The target is the UPF0102 protein BRLA_c033240 from Brevibacillus.

Target sequence: MTDRRRLIGQIGESRACDYLESLGYSIIGRNVRLSQGEIDIIAMEQRTVVFVEVRSRIGKKGVTPRYGSPVESITPRKQQKLRQLALAYLQNHTQSYDSFRIDAIAVWIPPDLSLSGEGLEHYKCI

Starting binder: MKLSKAARRQLRVYENHFRVVGRKAARLFRRIRNGDVPSAEEALRELRDLEEDIEAALLALKAARQMVEEARRRQ

This is the structural model for those sequences.
């Protein structure tokens, strides 16, 4: 395995953060490591803590995934794991919040890695 | 020169990739020079992986150039 794959994932997470901030979210954590695993992005939408799983691929939205969007690969087992990580995070942090949710963001990244031409889909409450 | 927040965030990602790949390359060349590799086949596999990492770095460099060109045109 190469660091190229890691680079693509980091680009996708960066694009997801930019998107969330453009909607008024504030980013409070990235790549947060817990004993049970890792959370890609933790954000605040007003008084809601939003845990975000990011899935990145080289390609173009609408061209590549007539089948199996990046989010469709999030299995019930992975969803349960994300819920466990979210609860573990919340137990150890003191920020004020009313609720939390788990989102997914799919990011398509152009092969030339340019900022223009990427696609993004945001799936709330997975 | 003024770069958007998005461009600055992306450049930090590229910066990290170059740092990681640079360290990886130096370590690999030192290991090969000192005979600290399990086999020629293993060394060749690691060299091929590094080649892919360098190709990705070149694409990142080209993307960074485009960001700077775009920023220049906006002034």
């Amino acid at each position: 395995m190469t660091d190229r794959r890691r680079l693509i994932g980091q680009i996708g997470e960066s694009r997801a953060c930019d998107y969330l901030e453009s909607l008024g979210y504030s980013i409070i954590g990235r790549n947060v490591r817990l004993s049970q695993g890792e959370i890609d992005i933790i954000a605040m939408e007003q008084r809601t803590v939003v845990f975000v799983e990011v899935r990145s691929r080289i390609g173009k939205k609408g061209v590549t995934p007539r089948y199996g969007s990046p989010v469709e690969s999030i299995t019930p087992r992975k969803q349960q794991k994300l819920r466990q990580l979210a609860l573990a995070y919340l137990q150890n942090h003191t920020q004020s919040y009313d609720s939390f949710r788990i989102d997914a963001i799919a990011v398509w990244i152009p092969p030339d890695l340019s900022l223009s031409g990427e696609g993004l889909e945001h799936y709330k409450c997975i | 020169m003024k770069l958007s927040k998005a461009a600055r965030r992306q450049l930090r990602v590229y910066e990290n990739h170059f740092r990681v790949v640079g360290r990886k390359a130096a370590r690999l060349f030192r290991r090969i020079r000192n005979g600290d590799v399990p086999s020629a086949e293993e060394a060749l596999r690691e060299l091929r992986d590094l080649e892919e990492d360098i190709e990705a770095a070149l694409l990142a460099l080209k993307a960074a150039r485009q960001m700077v060109e775009e920023a220049r045109r906006r002034q």

Every structure and outcome here is a computed prediction, and none comes from a binding measurement.

## Variant 1

Problem: How does Q10N, in the binder's first helix, compare with the starting design?

Solution: It ranks worse. Binder Q10 packs against target I11 and hydrogen-bonds to R15, whereas N10 only grazes target I11, S14, L115 and E118. The shorter amide probably lacks the reach. The starting design remains the incumbent, the best so far.

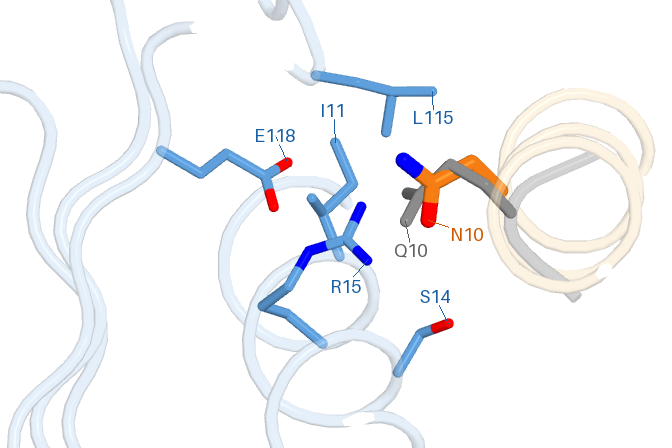
Q10N, with the old side chain in gray, the new in orange, and target I11, S14, R15, L115 and E118 in blue. The close-ups each come from a single predicted structure, whose polar contacts are dashed; the text counts only contacts that most of the models share.

## Variant 2

Problem: What follows from Y14L, one turn along the same helix?

Solution: The predicted effect is strongly negative. Binder Y14 rests against target I11, but with leucine the complex cannot be modelled with confidence. The broad aromatic ring may help seat the helix, though there are no reliable new contacts to compare.

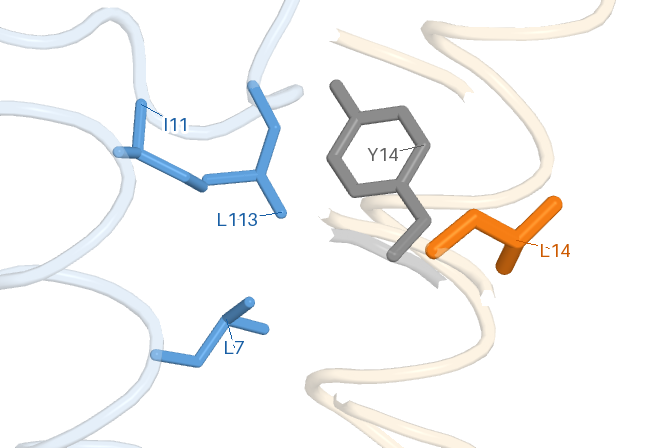
Y14L laid onto the incumbent's pose, with target L7, I11 and L113.

## Variant 3

Problem: How does the binder fare with A6P, near the start of helix 1?

Solution: The modelled interface improves, and A6P is carried forward. Alanine and proline both lie against target D18, so the contacts do not explain the gain. Proline often suits a helix's first turn and may stiffen the backbone here.

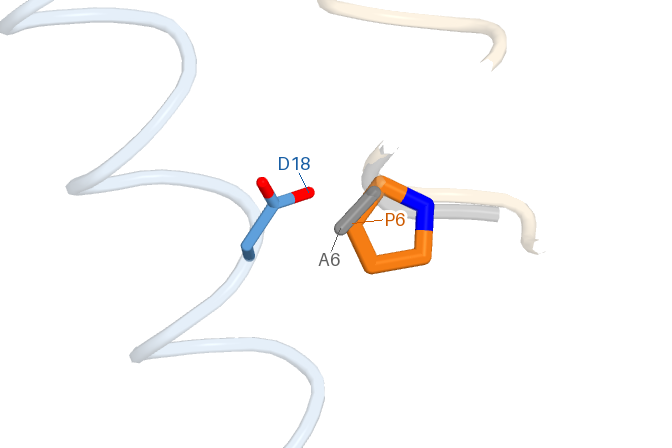
A6P beside target D18.

## Variant 4

Problem: What does E52A do in the binder's second helix?

Solution: The variant ranks worse. Binder E52 only brushes target T2 and R4, and alanine keeps just a faint contact with R4. Little packing is lost, so the cost may lie in removing a negative charge near that arginine.

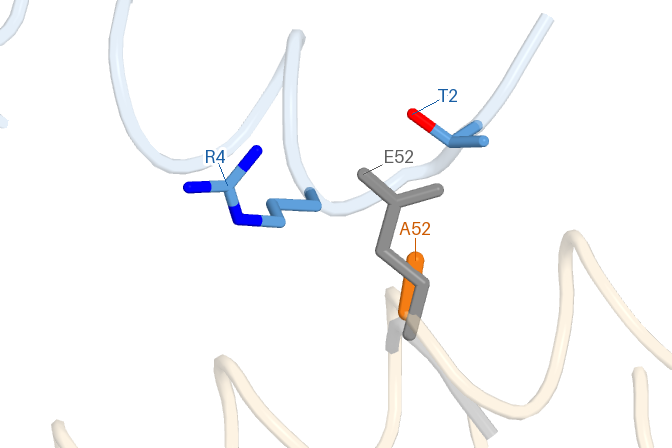
E52A with target T2 and R4.

## Variant 5

Problem: Where does A60V, further along helix 2, rank?

Solution: It ranks better and becomes the incumbent. Binder A60 hardly reaches target L113, while valine packs against it, plausibly filling a hydrophobic gap. Elsewhere, binder H17 gains a hydrogen bond to target D3, and binder E52 and D53 settle against target T2. Binder Y14 loses a hydrogen bond to the target L113 backbone, and binder K24 its salt bridge with target D3.

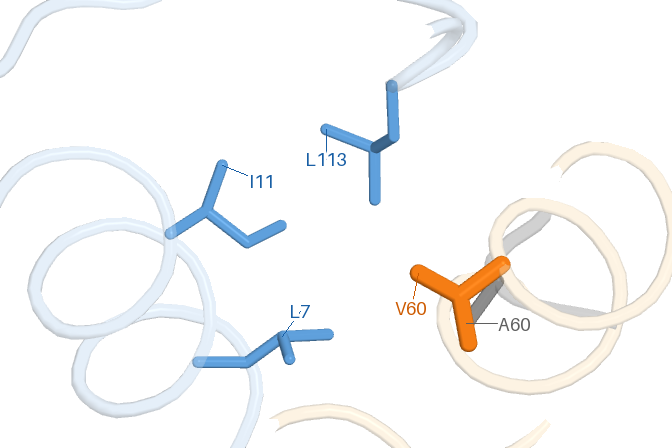
A60V with target L7, I11 and L113.

## Variant 6

Problem: What is the effect of K5Q, at the beginning of helix 1?

Solution: The modelled interface deteriorates. Binder K5 forms a salt bridge with target E21, which glutamine scarcely touches. A neutral amide is apparently a poor substitute for a positive charge opposite this acid.

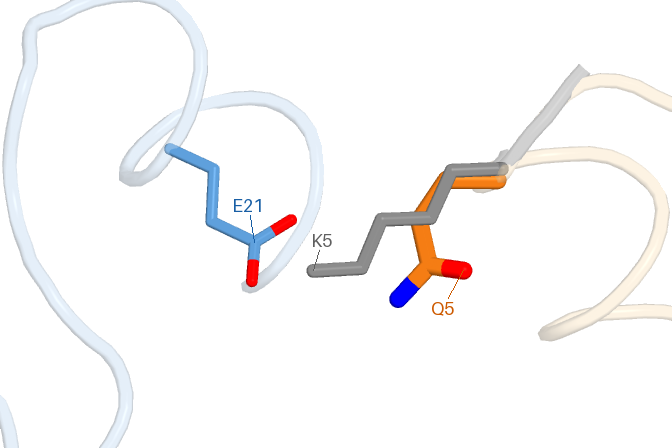
K5Q beside target E21.

## Variant 7

Problem: How does L59Y, in helix 2, compare with the incumbent?

Solution: It ranks far worse. Leucine and tyrosine both pack against D112 and L113 in a target loop, so the contacts leave the drop unexplained. The larger, more polar ring may fit this loop poorly.

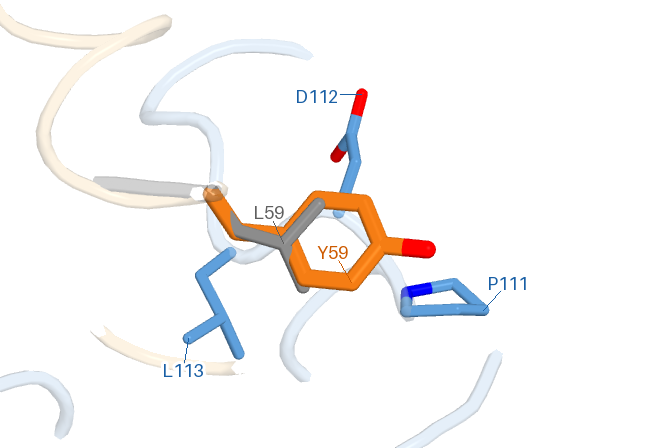
L59Y with target P111, D112 and L113.

## Variant 8

Problem: What happens with Q10M in helix 1?

Solution: The predicted effect is positive, and Q10M joins A6P/A60V in the incumbent. Before this edit, binder Q10 packs only against target L115. Methionine reaches target I11 and S14 as well, although binder Y14 loses its contact with I11. A flexible nonpolar chain seems to suit this largely hydrophobic patch better than either amide.

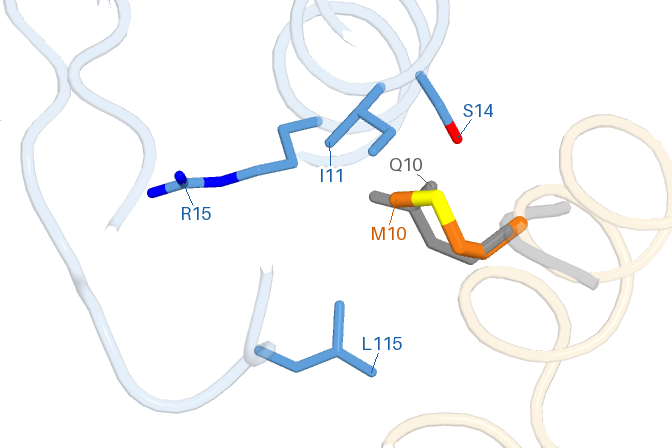
Q10M with target I11, S14, R15 and L115.

## Variant 9

Problem: What comes of H17K, midway along helix 1?

Solution: This variant ranks worse. Binder H17 hydrogen-bonds to target D3 and packs against D3 and L7. Lysine keeps the L7 contact and forms a salt bridge with D3, but binder V20 loses contact with target D3, and binder K24 and D49 lose their hydrogen bonds to the target M1 backbone. The new charge pair may not make up for the ring's packing.

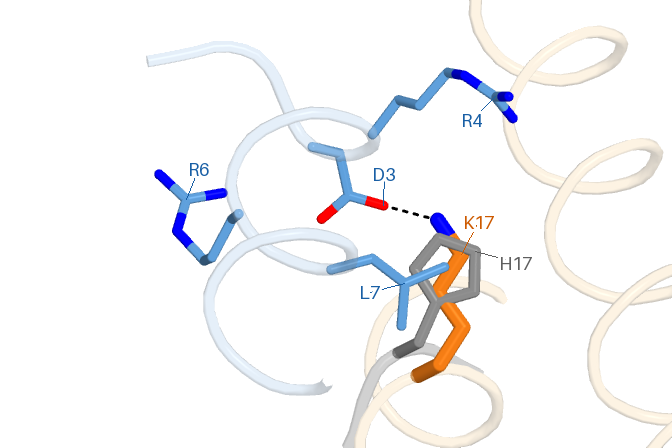
H17K with target D3, R4, R6 and L7.

## Variant 10

Problem: How does the design respond to R9W in helix 1?

Solution: The modelled interface deteriorates. Binder R9 packs against target S14 and C17 and forms salt bridges with D18 and E21, despite the like charge of target R30 nearby. Tryptophan trades all of this for packing on R30. Losing both salt bridges probably outweighs any relief from repulsion.

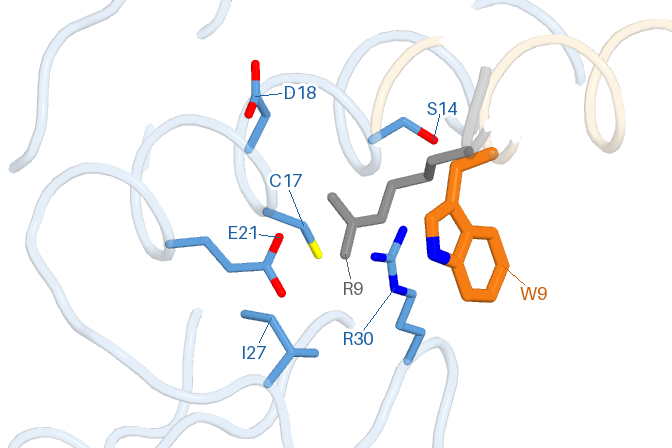
R9W with target S14, C17, D18, E21 and R30.

## Variant 11

Problem: Where does H17Y leave the binder?

Solution: It ranks about level with the incumbent, which is kept. Tyrosine preserves the packing on target D3 and L7 without the hydrogen bond to D3. The bonds to the target M1 backbone also go, while binder K24 pairs with target D3. Since lysine loses those M1 bonds too, the comparison suggests that ring packing is what matters at binder position 17.

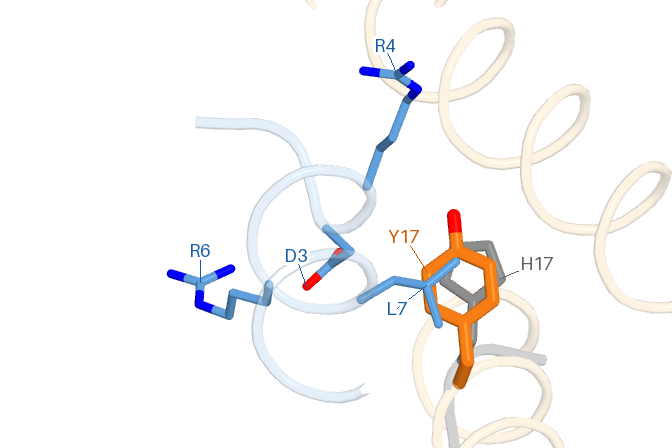
H17Y with target D3, R4, R6 and L7.

## Variant 12

Problem: What is the result of M10L?

Solution: The predicted effect is neutral, so methionine stays. Of binder M10's target partners, I11, S14 and L115, leucine retains only I11. However, binder Y14 now packs on target I11 and binder A63 on target L115, so neighbours may be making up the difference.

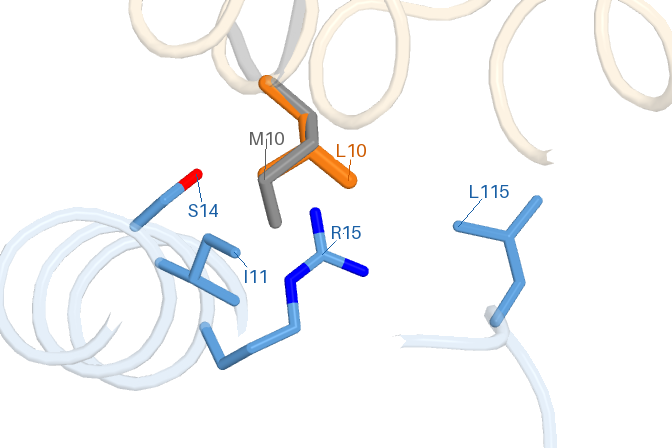
M10L with target I11, S14, R15 and L115.

## Variant 13

Problem: How does E52R, in helix 2, affect the design?

Solution: The modelled interface deteriorates sharply. Binder E52 packs against target T2 in the incumbent, whereas arginine merely skims target R4. Binder H17 also loses its hydrogen bond to target D3. Reversing the charge near R4 probably introduces repulsion, consistent with a larger penalty than alanine's.

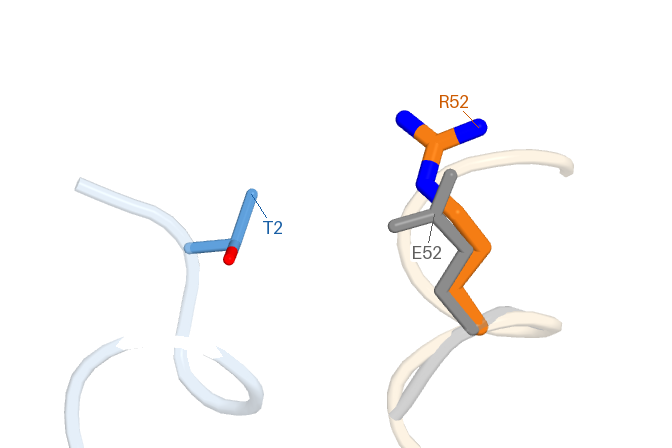
E52R beside target T2.

## Variant 14

Problem: And what does E52L do at the same position?

Solution: Its predicted effect is negative. Leucine packs against target T2 as glutamate does, but binder K24 and D49 lose their hydrogen bonds to the target M1 backbone. Touching T2 seems insufficient without the acidic group.

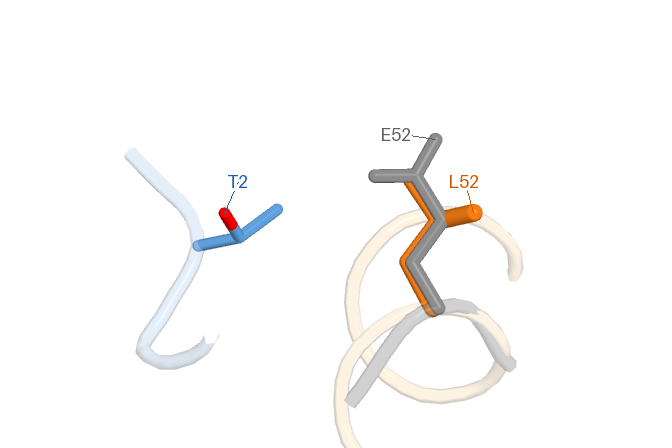
E52L beside target T2.

## Variant 15

Problem: How does E52D compare?

Solution: It ranks about the same, and E52 is retained. Aspartate makes only glancing contact with target T2 and R4, while binder M10 gains a contact with target R15. As the only replacement here that both keeps the negative charge and holds its rank, it suggests that charge counts for more than packing.

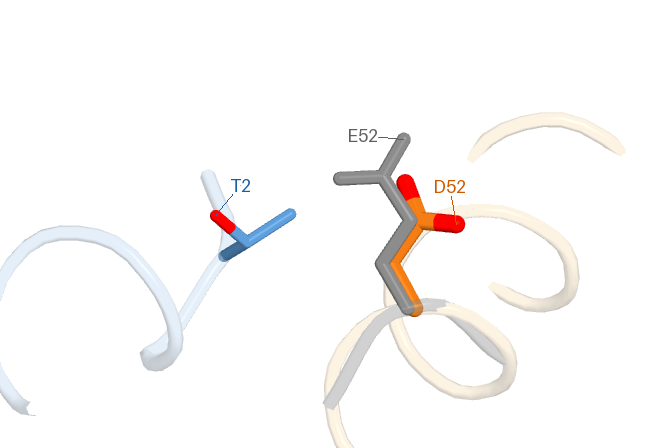
E52D beside target T2.

## Variant 16

Problem: What is the outcome of R9K in helix 1?

Solution: The variant ranks worse. Lysine keeps the salt bridges with target D18 and E21 but not the packing on S14 and C17, and binder K5 loses its own bridge to target E21. Taken with R9W, this suggests the site needs both arginine's charge and its longer, flat-ended shape.

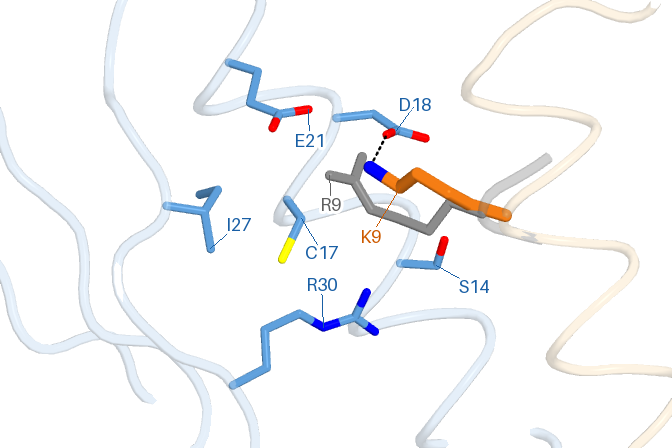
R9K with target S14, C17, D18, E21 and R30.

## Variant 17

Problem: What does E46R, early in helix 2, change?

Solution: The ranking is essentially unchanged, and the incumbent stays. Neither side chain makes a lasting contact with the target, which probably explains why charge reversal is tolerated. Hydrogen bonds to target M1 and D3 disappear as binder K24 pairs with D3, hinting that these contacts rearrange at little cost.

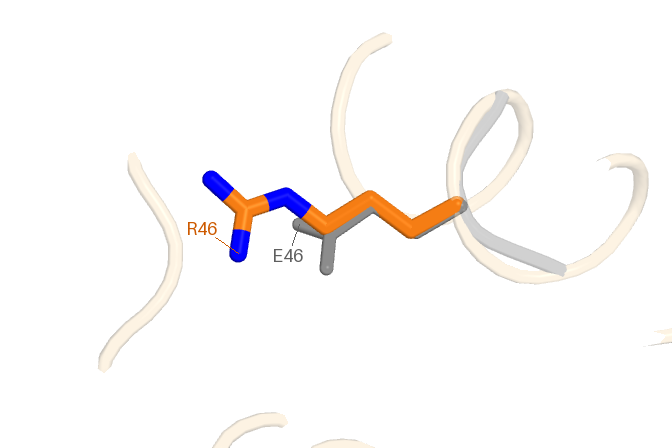
E46R, with no target residue close enough to be drawn.

## Variant 18

Problem: How does K24R, late in helix 1, fare?

Solution: The modelled interface neither improves nor deteriorates appreciably, so lysine is kept. Both side chains hydrogen-bond to the backbone of target M1, and either long, basic donor appears to serve.

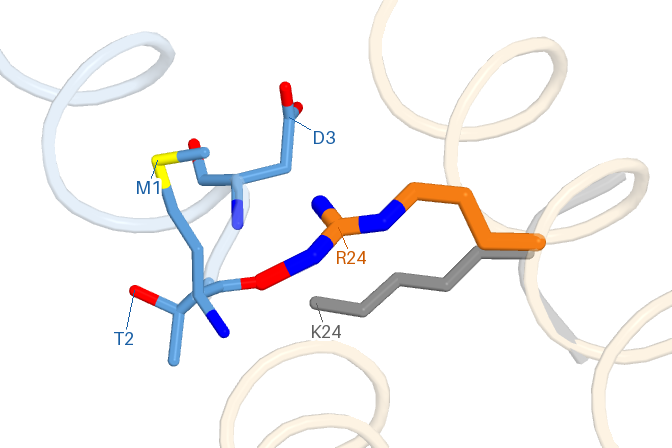
K24R with target M1, T2 and D3.

## What the predictions favor

The best design overall is A6P/Q10M/A60V. It ranks far better than the starting binder, and its interface is predicted with confidence.

Final binder: MKLSKPARRMLRVYENHFRVVGRKAARLFRRIRNGDVPSAEEALRELRDLEEDIEAALLVLKAARQMVEEARRRQ

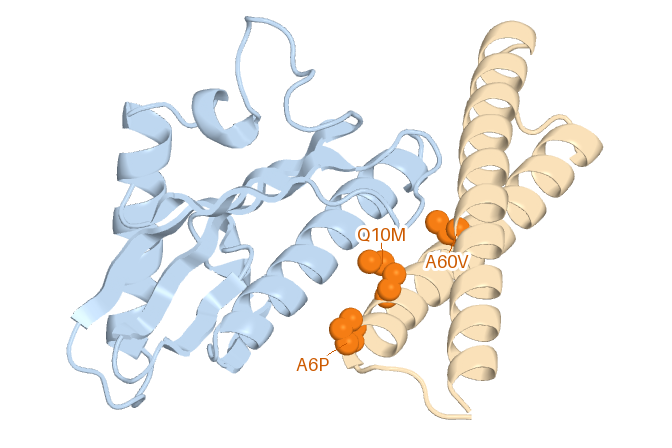
The final complex, with the target in pale blue, the binder in pale orange and the side chains that differ from the start as orange spheres.

Opposite the target's acidic D18 and E21, the predictions favor lysine at binder position 5 and arginine specifically at 9, with proline at 6.

Around target I11, L113 and L115, they favor well-fitted hydrophobic side chains: methionine or leucine at binder position 10, tyrosine at 14, leucine at 59 and valine at 60. Binder M67 also packs on target L115, and binder V13 on target Q10, though neither is varied.

Near the target's N-terminus, they favor a ring, histidine or tyrosine, at binder position 17 and an acid at 52, while lysine and arginine serve equally at 24. Binder D49 and D53, also untested, hydrogen-bond to the target backbone here.

The binder edits to avoid most are Y14L, L59Y and E52R. The predictions also disfavor glutamine at 5, tryptophan or lysine at 9, asparagine at 10, lysine at 17, and alanine or leucine at 52.